The target is a DUF3261 domain-containing protein from Turicimonas.

Target sequence: MNKKYLLSWAFLLLPFLFSAGCSTTNNSLELQHRLTKDISSALPSAACSADFLKHSLLKFKWGQEKGTLMVVEKCSNGILTLDGLMPTGLELFQIIYNGQKVQYQEKVPMEHSLPIMEILFDSIAVRIPPKVLERSLPNHWTVKEDKYKMVIFDSEQNPIETFNWPEGKKGDIVRISNHSFSYEIEIQDLPIN

Starting minibinder sequence: GLRYLGAFHFYNEELDTHTFIVIYEDDDGNRLVFTTKVKSDEMSEDDKRLLRTLEEELERFLQ

Predicted complex (target, then binder):
């Protein structure tokens, strides 16, 4: 039994496990977000450029699942805070991004993972200049913006994500459509009391 | 007793299923989380009432 090639087969499996472990570089992975199933990039290093506070109701569809989430977005001194809440006001999660580090705190244990990094990226992307966003994307990816929308294109000019503001004011974003992961978010501003 | 704090609702169109994540607080301040998954045609009256409650809570924020 010990004289068979069982040990040599075990050594063949070890390089395979180490290859999987190569993806555990902490600093890079904490700031990486998926653009497609195969392509990731670092978050933009500027979390936000101007102070603001916005309350929104998000009606989202991820694949075949629909849900509703209330979100409070706040920028203060270059620090972006996203609070996800139930309509009752109960806090579900908090994301804090300062341009260098993402802090995530789940306030209610959820059975499913929320797309935290996608939510964070979308909040950043709509609030920085298109050229700044474009520099954070992979080589040959482009960002095109007109009066009513912004679209992120891959290197083959396929649309990846579209941000819509049909009233002609970028701060009044109404819909985000992600064509790569097939999700949509409808956004309605809520009054600040 | 248990005090209702809120609920979160997902609907899966392909499976025609509703997922409710309901949060309560007990007398000691501990938060208790209950997850229920049910098809539309199997929703109890309590499930339907919860969904209406969530819709009413949402409308208060829209007004």
């Amino acid at each position: 039994m010990n004289k068979k090639y069982l040990l040599s087969w075990a050594f063949l499996l070890l390089p395979f496990l180490f290859s999987a472990g190569c993806s555990t570089t902490n600093n890079s992975l904490e700031l990486q977000h998926r653009l497609t199933k195969d392509i990731s990039s670092a978050l933009p290093s500027a979390a936000c450029s101007a102070d603001f506070l916005k309350h929104s109701l998000l009606k989202f569809k991820w694949g075949q699942e629909k849900g509703t989430l209330m979100v409070v977005e706040k920028c203060s001194n270059g620090i972006l805070t996203l609070d996800g809440l139930m309509p009752t006001g109960l806090e579900l999660f908090q994301i804090i991004y300062n341009g260098q580090k993402v802090q995530y705190q789940e306030k209610v244990p959820m059975e499913h993972s929320l797309p935290i990094m996608e939510i964070l990226f979308d909040s950043i992307a709509v609030r920085i200049p298109p050229k700044v966003l474009e520099r954070s994307l992979p080589n040959h990816w482009t960002v095109k913006e007109d009066k009513y929308k912004m679209v992120i294109f891959d290197s083959e000019q396929n649309p990846i994500e579209t941000f819509n503001w049909p009233e002609g004011k970028k701060g009044d974003i109404v819909r985000i459509s992600n064509h790569s992961f097939s999700y949509e978010i409808e956004i309605q501003d809520l009054p600040i009391n | 007793g248990l005090r209702y704090l809120g609920a979160f609702h997902f609907y899966n169109e392909e499976l025609d299923t509703h997922t409710f994540i309901v949060i309560y607080e007990d007398d000691d301040g501990n938060r208790l989380v209950f997850t229920t998954k049910v098809k539309s045609d199997e929703m109890s009256e309590d499930d339907k009432r919860l969904l209406r409650t969530l819709e009413e809570e949402l409308e208060r924020f829209l007004q």

All structures and binding changes here are computed predictions, not measurements.

## Variant 1: T36H

The T36H swap is predicted to be neutral for affinity. Position 36 lies in the binder's third strand, where neither threonine nor histidine makes lasting contact with the target, so there is presumably little to gain or lose. The starting sequence remains the working design.

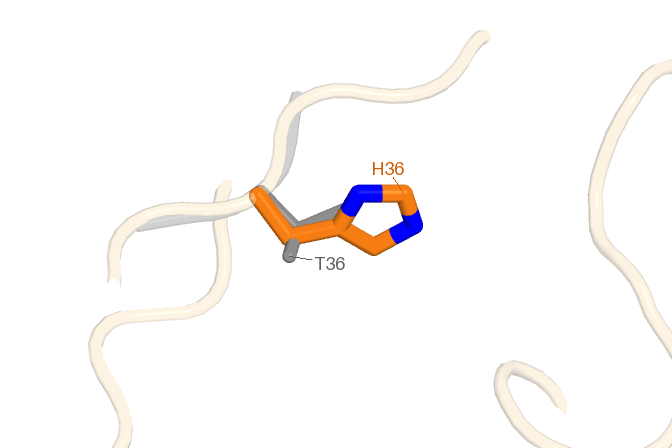
T36H, with the old side chain gray and the new one orange; target residues, blue in close-ups, are too distant to appear here. Throughout, dashed lines are the polar contacts of just the one model drawn; the text follows the consensus of the predictions, so the two can differ.

## Variant 2: G6V and F8W

The model suggests that G6V with F8W loosens binding relative to the working design. In the binder's first strand, G6 grazes target M86 and T88, while F8 nestles among target F60, L69, M86, L92 and M110. The variant has no reliable pose. Added bulk may crowd the interface, but neither swap can be blamed alone, and both are dropped.

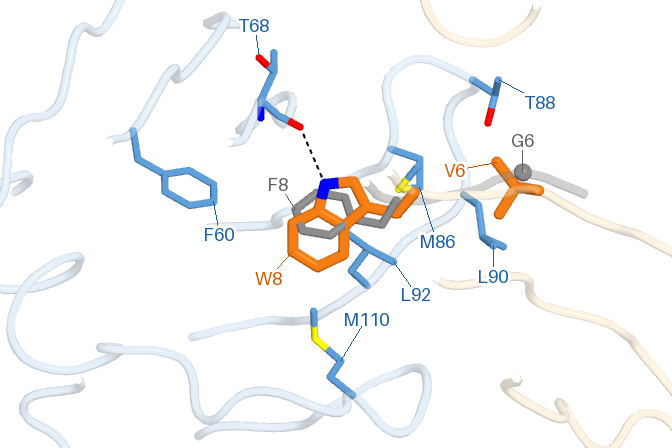
G6V and F8W, with target residues including F60, M86, T88 and M110.

## Variant 3: E13Q

The E13Q variant is expected to bind less strongly. Binder loop residue E13 forms salt bridges with target K61 and K66, and a backbone hydrogen bond with target Q64. Glutamine is similar in size but uncharged, so lost attraction to the lysines is a likely cause, although the new pose is too uncertain to confirm it. E13 stays.

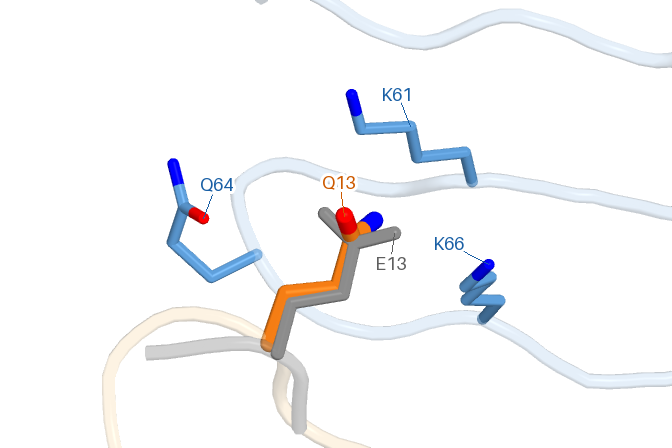
E13Q beside target K61, Q64 and K66.

## Variant 4: G6E and L62Y

Against the target, the form carrying G6E and L62Y is predicted to perform worse than the working design. Binder G6 lies close to target M86 and T88, and L62, on the binder's helix, rests against target L190. Both swaps add size and polarity, but without a dependable pose the cause remains open. Neither is kept.

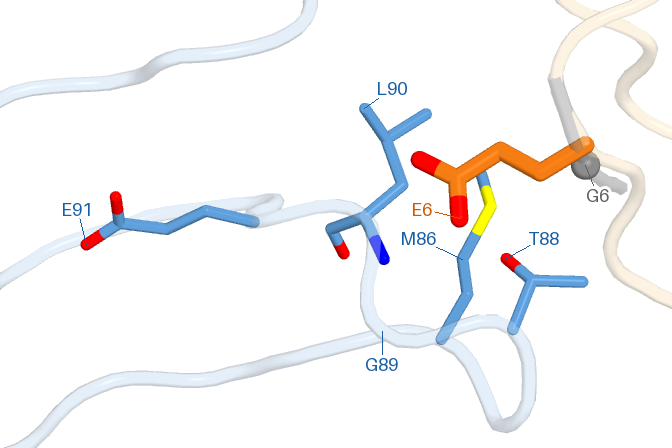
G6E laid onto the earlier pose, near target M86, T88, G89, L90 and E91.

## Variant 5: F61L

With F61L, the binder grips the target better in the model. On the binder's helix, F61 contacts target M70; leucine keeps that contact and also reaches target P87 and L190. A smaller, branched side chain seems to fit this nonpolar patch better than a flat ring. F61L enters the working design.

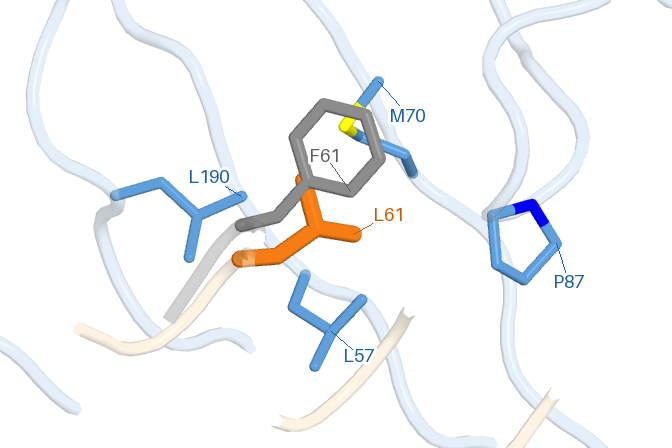
F61L, with the old binder laid onto the new pose, near target L57, M70, P87 and L190.

## Variant 6: I21F

Following I21F, the target is expected to be bound less well than by the working design. In the binder's second strand, I21 only brushes target F11 and M86. Phenylalanine presses against target M110 and H112, and the pose shifts: binder F8 now meets target T68, and binder F10 meets target F60 and H112. The ring may force a poorer overall fit despite these new contacts. I21 stays.

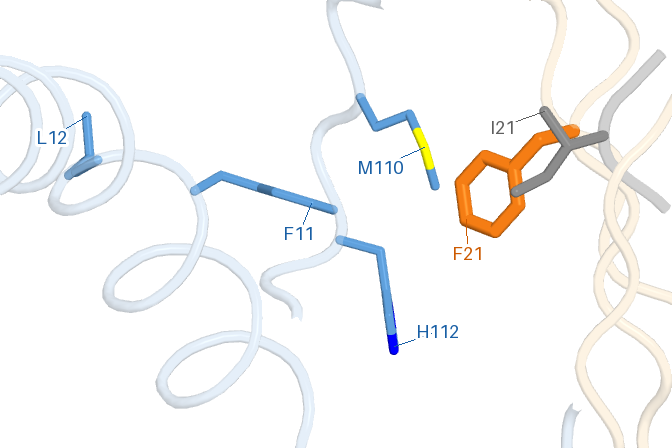
I21F with target F11, L12, M110 and H112.

## Variant 7: T35M and T36H

Together, T35M and T36H leave predicted affinity about the same. In the binder's third strand, T35 leans on target S8, whereas methionine just skims target W9. Position 36 again finds no stable partner. Both sites appear peripheral, and the working design is unchanged.

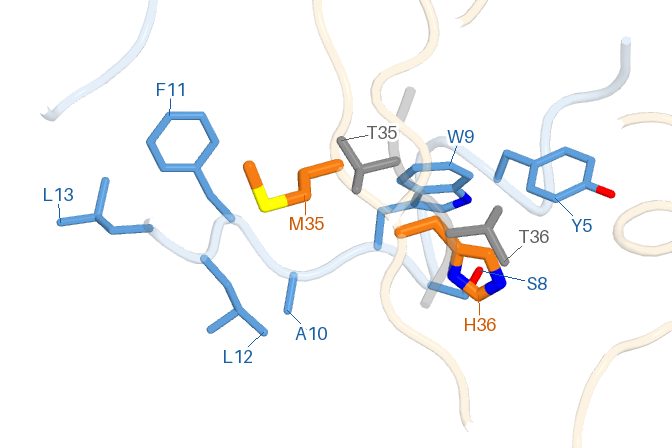
T35M and T36H, with target residues including S8 and W9.

## Variant 8: F8W and F10T

The modeled complex suggests that F8W with F10T tightens binding. In the working design, binder F8 contacts target F60 and M86. Tryptophan adds target L69, L92 and M110, plus a hydrogen bond to the backbone of target T68. Further along the first strand, T10 keeps the contact F10 makes with target E65 and adds a hydrogen bond, which a phenyl ring cannot supply.

Either swap could drive the gain, and both are carried forward. Since W8 is tolerated here, G6V becomes the likelier problem in variant 2.

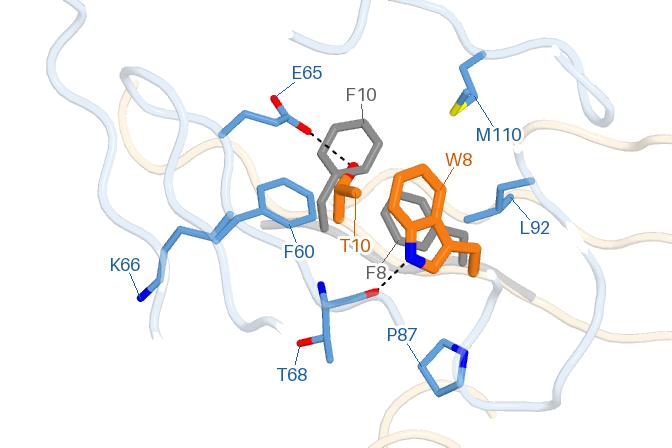
F8W and F10T, with target residues including F60, E65, T68 and L92.

## Variant 9: Y11T and E13P

The variant with Y11T and E13P probably binds less strongly, according to the model. Binder position 11, in the first strand, keeps its backbone hydrogen bond with target K66. Binder P13 still touches K66 but loses the salt bridges to target K61 and K66 and the backbone bond to target Q64, as fits a residue with neither charge nor an amide hydrogen.

Nearby, binder N12 loses its hydrogen bond to target E65, while binder T10 gains contact with target G67. Proline is the likelier cause, though it is not tested alone. Both swaps are dropped.

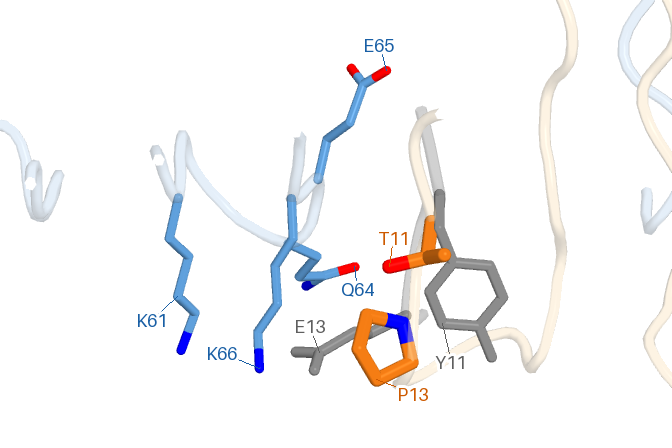
Y11T and E13P with target K61, Q64, E65 and K66.

## Variant 10: W8F and I23V

The form with W8F and I23V is predicted to perform far better than the working design. Binder F8 gives up the hydrogen bond to target T68 but keeps the same hydrophobic partners. In the second strand, the shorter V23 retains target L90 and V108 and releases M86. On the helix, binder L54 gains contact with target P87, and binder L61 regains target L190.

Trimming these side chains may let the helix settle more closely, though the contacts do not fully explain so large a gain or apportion it. Both swaps join the working design.

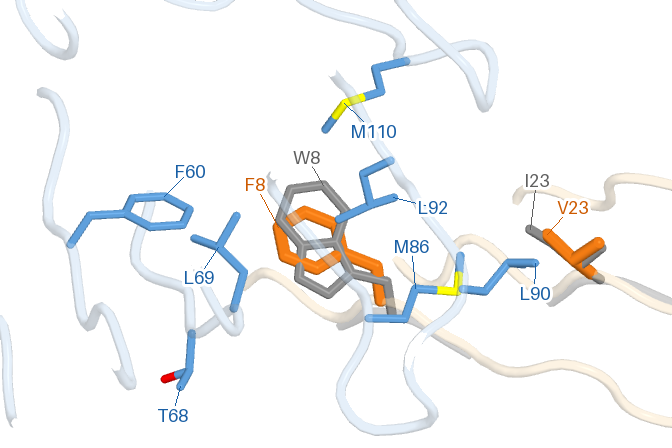
W8F and I23V, with target residues including F60, T68, M86 and L90.

## Variant 11: E13Q and E57A

With E13Q and E57A, the binder's modeled grip is far worse. Binder Q13 keeps the backbone bond to target Q64 but loses the salt bridges to target K61 and K66. On the helix, E57 rests on target T88, which alanine hardly reaches.

Binder L5, L54 and L61 also lose their respective links to target T88, P87 and L190, while binder L58 and L62 pick up target L57 and Q188. Variant 3 suggests that the missing charge at 13 contributes; the share due to E57A is unknown. Neither is kept.

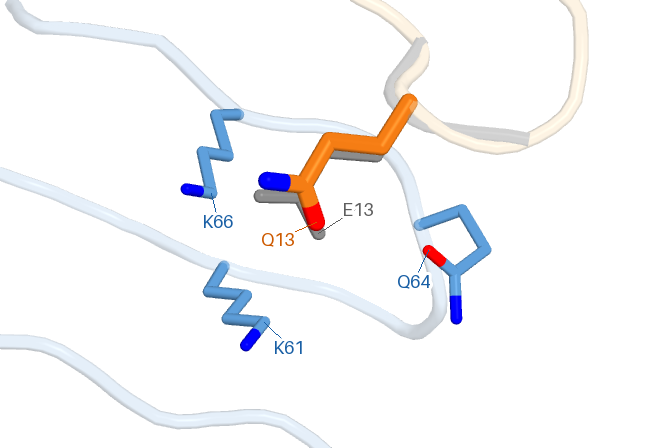
E13Q, with the old binder laid onto the new pose, near target K61, Q64 and K66.

## Variant 12: A7G and L61A

Following A7G and L61A, the target is predicted to be held less well than by the working design. Binder position 7 lightly touches target M86 and P87 either way. Alanine at 61 retains target M70 but falls short of P87 and L190, and binder L54 loses P87 too. Poorer helix packing is a plausible cause, though glycine may also make the first strand floppier. Both swaps are dropped.

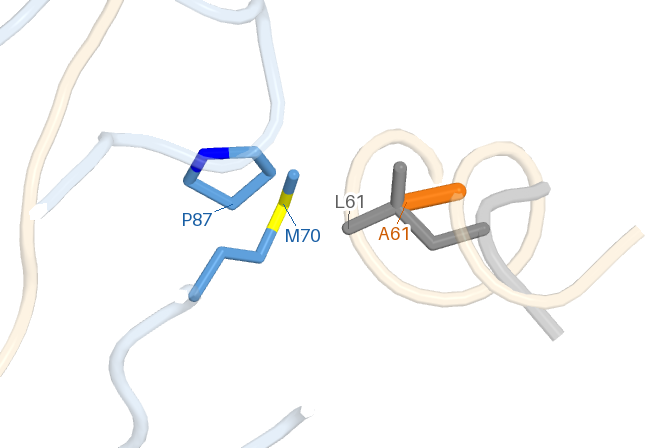
L61A, with the old binder laid onto the new pose, beside target M70 and P87.

## Variant 13: Y4L and I21T

The Y4L and I21T swaps reduce predicted affinity. In the binder's first strand, leucine loses Y4's faint contact with target T88. Binder I21 sits against target M110, whereas the smaller, polar threonine only grazes that hydrophobic area.

Binder L5 and E57 lose their links to target T88, and binder L54 leaves target P87, although binder L58 gains target L57. Alongside variant 6, this hints that position 21 prefers a medium-sized nonpolar residue, but Y4L may contribute. The working design stands.

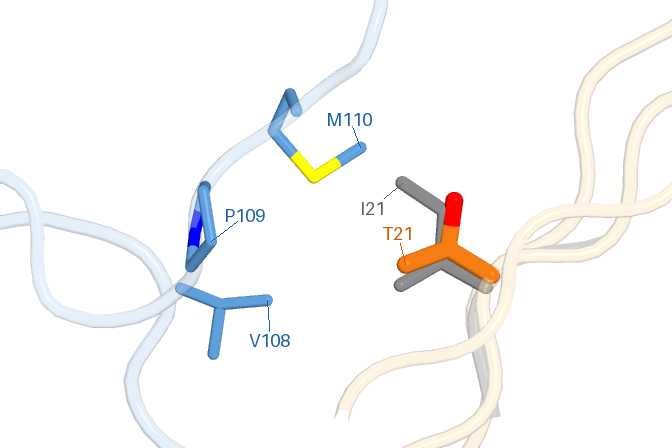
I21T with target V108, P109 and M110.

## Variant 14: T36H and L54I

The modeled complex suggests that T36H with L54I does not appreciably change binding. Binder position 36 still has no lasting partner. On the helix, I54 touches target P87 more lightly than leucine does, while binder L62 gains target Q188. These changes may be minor or may cancel, and neither swap is kept.

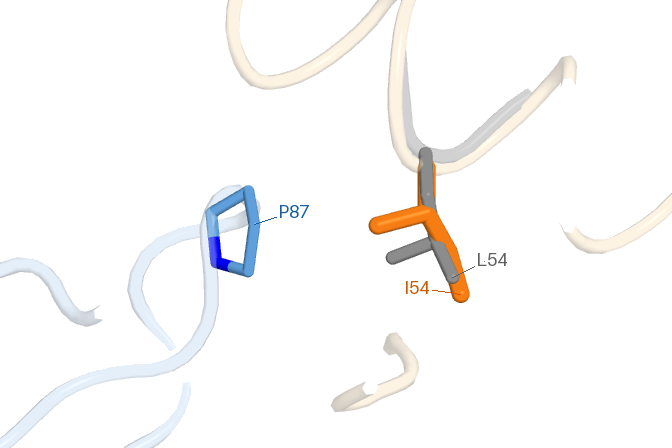
L54I beside target P87.

## Variant 15: N12H

The N12H variant is expected to bind about as strongly. At the end of the binder's first strand, histidine preserves asparagine's contact with target Q64 but loses its hydrogen bond to target E65. That bond appears dispensable, perhaps because binder T10 also engages E65. N12 stays.

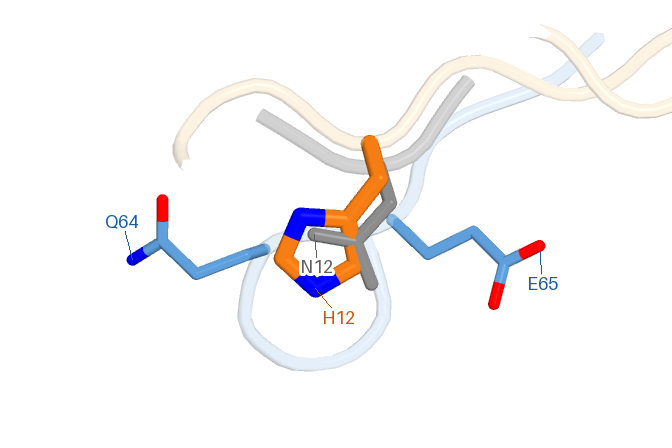
N12H with target Q64 and E65.

## Variant 16: T19Y and L58I

The form with T19Y and L58I is predicted to perform on a par with the working design. In the binder's second strand, T19 skims target E65, and tyrosine adds only a glancing contact with target E111. On the helix, I58 keeps leucine's contacts with target T68 and P87 and adds L57.

That gain may be offset by losing the hydrogen bond from binder N12 to target E65 and the salt bridge from binder K37 to target E111. Neither swap is carried forward.

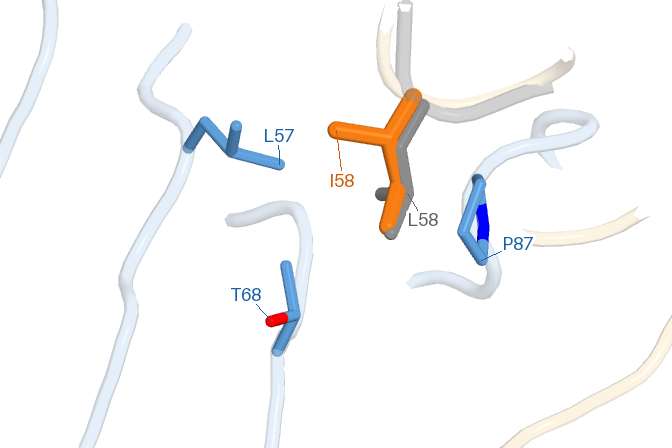
L58I with target L57, T68 and P87.

## What the target wants

The best design overall is variant 10, which differs from the start by F10T, I23V and F61L and is predicted to bind far better.

Final sequence: GLRYLGAFHTYNEELDTHTFIVVYEDDDGNRLVFTTKVKSDEMSEDDKRLLRTLEEELERLLQ

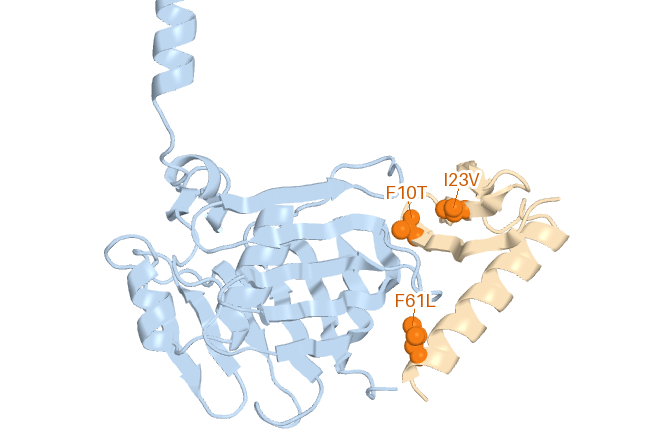
The final complex, with the target pale blue, the binder pale orange and side chains that differ from the start as orange spheres.

The predictions favor a hydrophobic center with closely fitted side chains. An aromatic residue at binder position 8 sits among target F60, L69, M86, L92 and M110. Phenylalanine there with valine at 23 does better than tryptophan with isoleucine, and isoleucine at 21 suits target M110. On the helix, leucine at 61 spans target M70, P87 and L190, supported by binder L54, L58 and L62.

At the polar end, the predictions favor glutamate at binder position 13, facing target K61 and K66. Threonine at 10 offers a hydrogen bond to target E65, though its benefit is never isolated. Backbone hydrogen bonds tie binder positions 5, 11 and 13 to target T88, K66 and Q64. Binder positions 12, 19, 35, 36, 54 and 58 tolerate the swaps tried without clear gain.

The predictions disfavor removing the charge at binder position 13 and placing phenylalanine at 21 or 61. On the weaker evidence of paired swaps, they also argue against enlarging G6, shrinking L61 to alanine or making position 21 small and polar.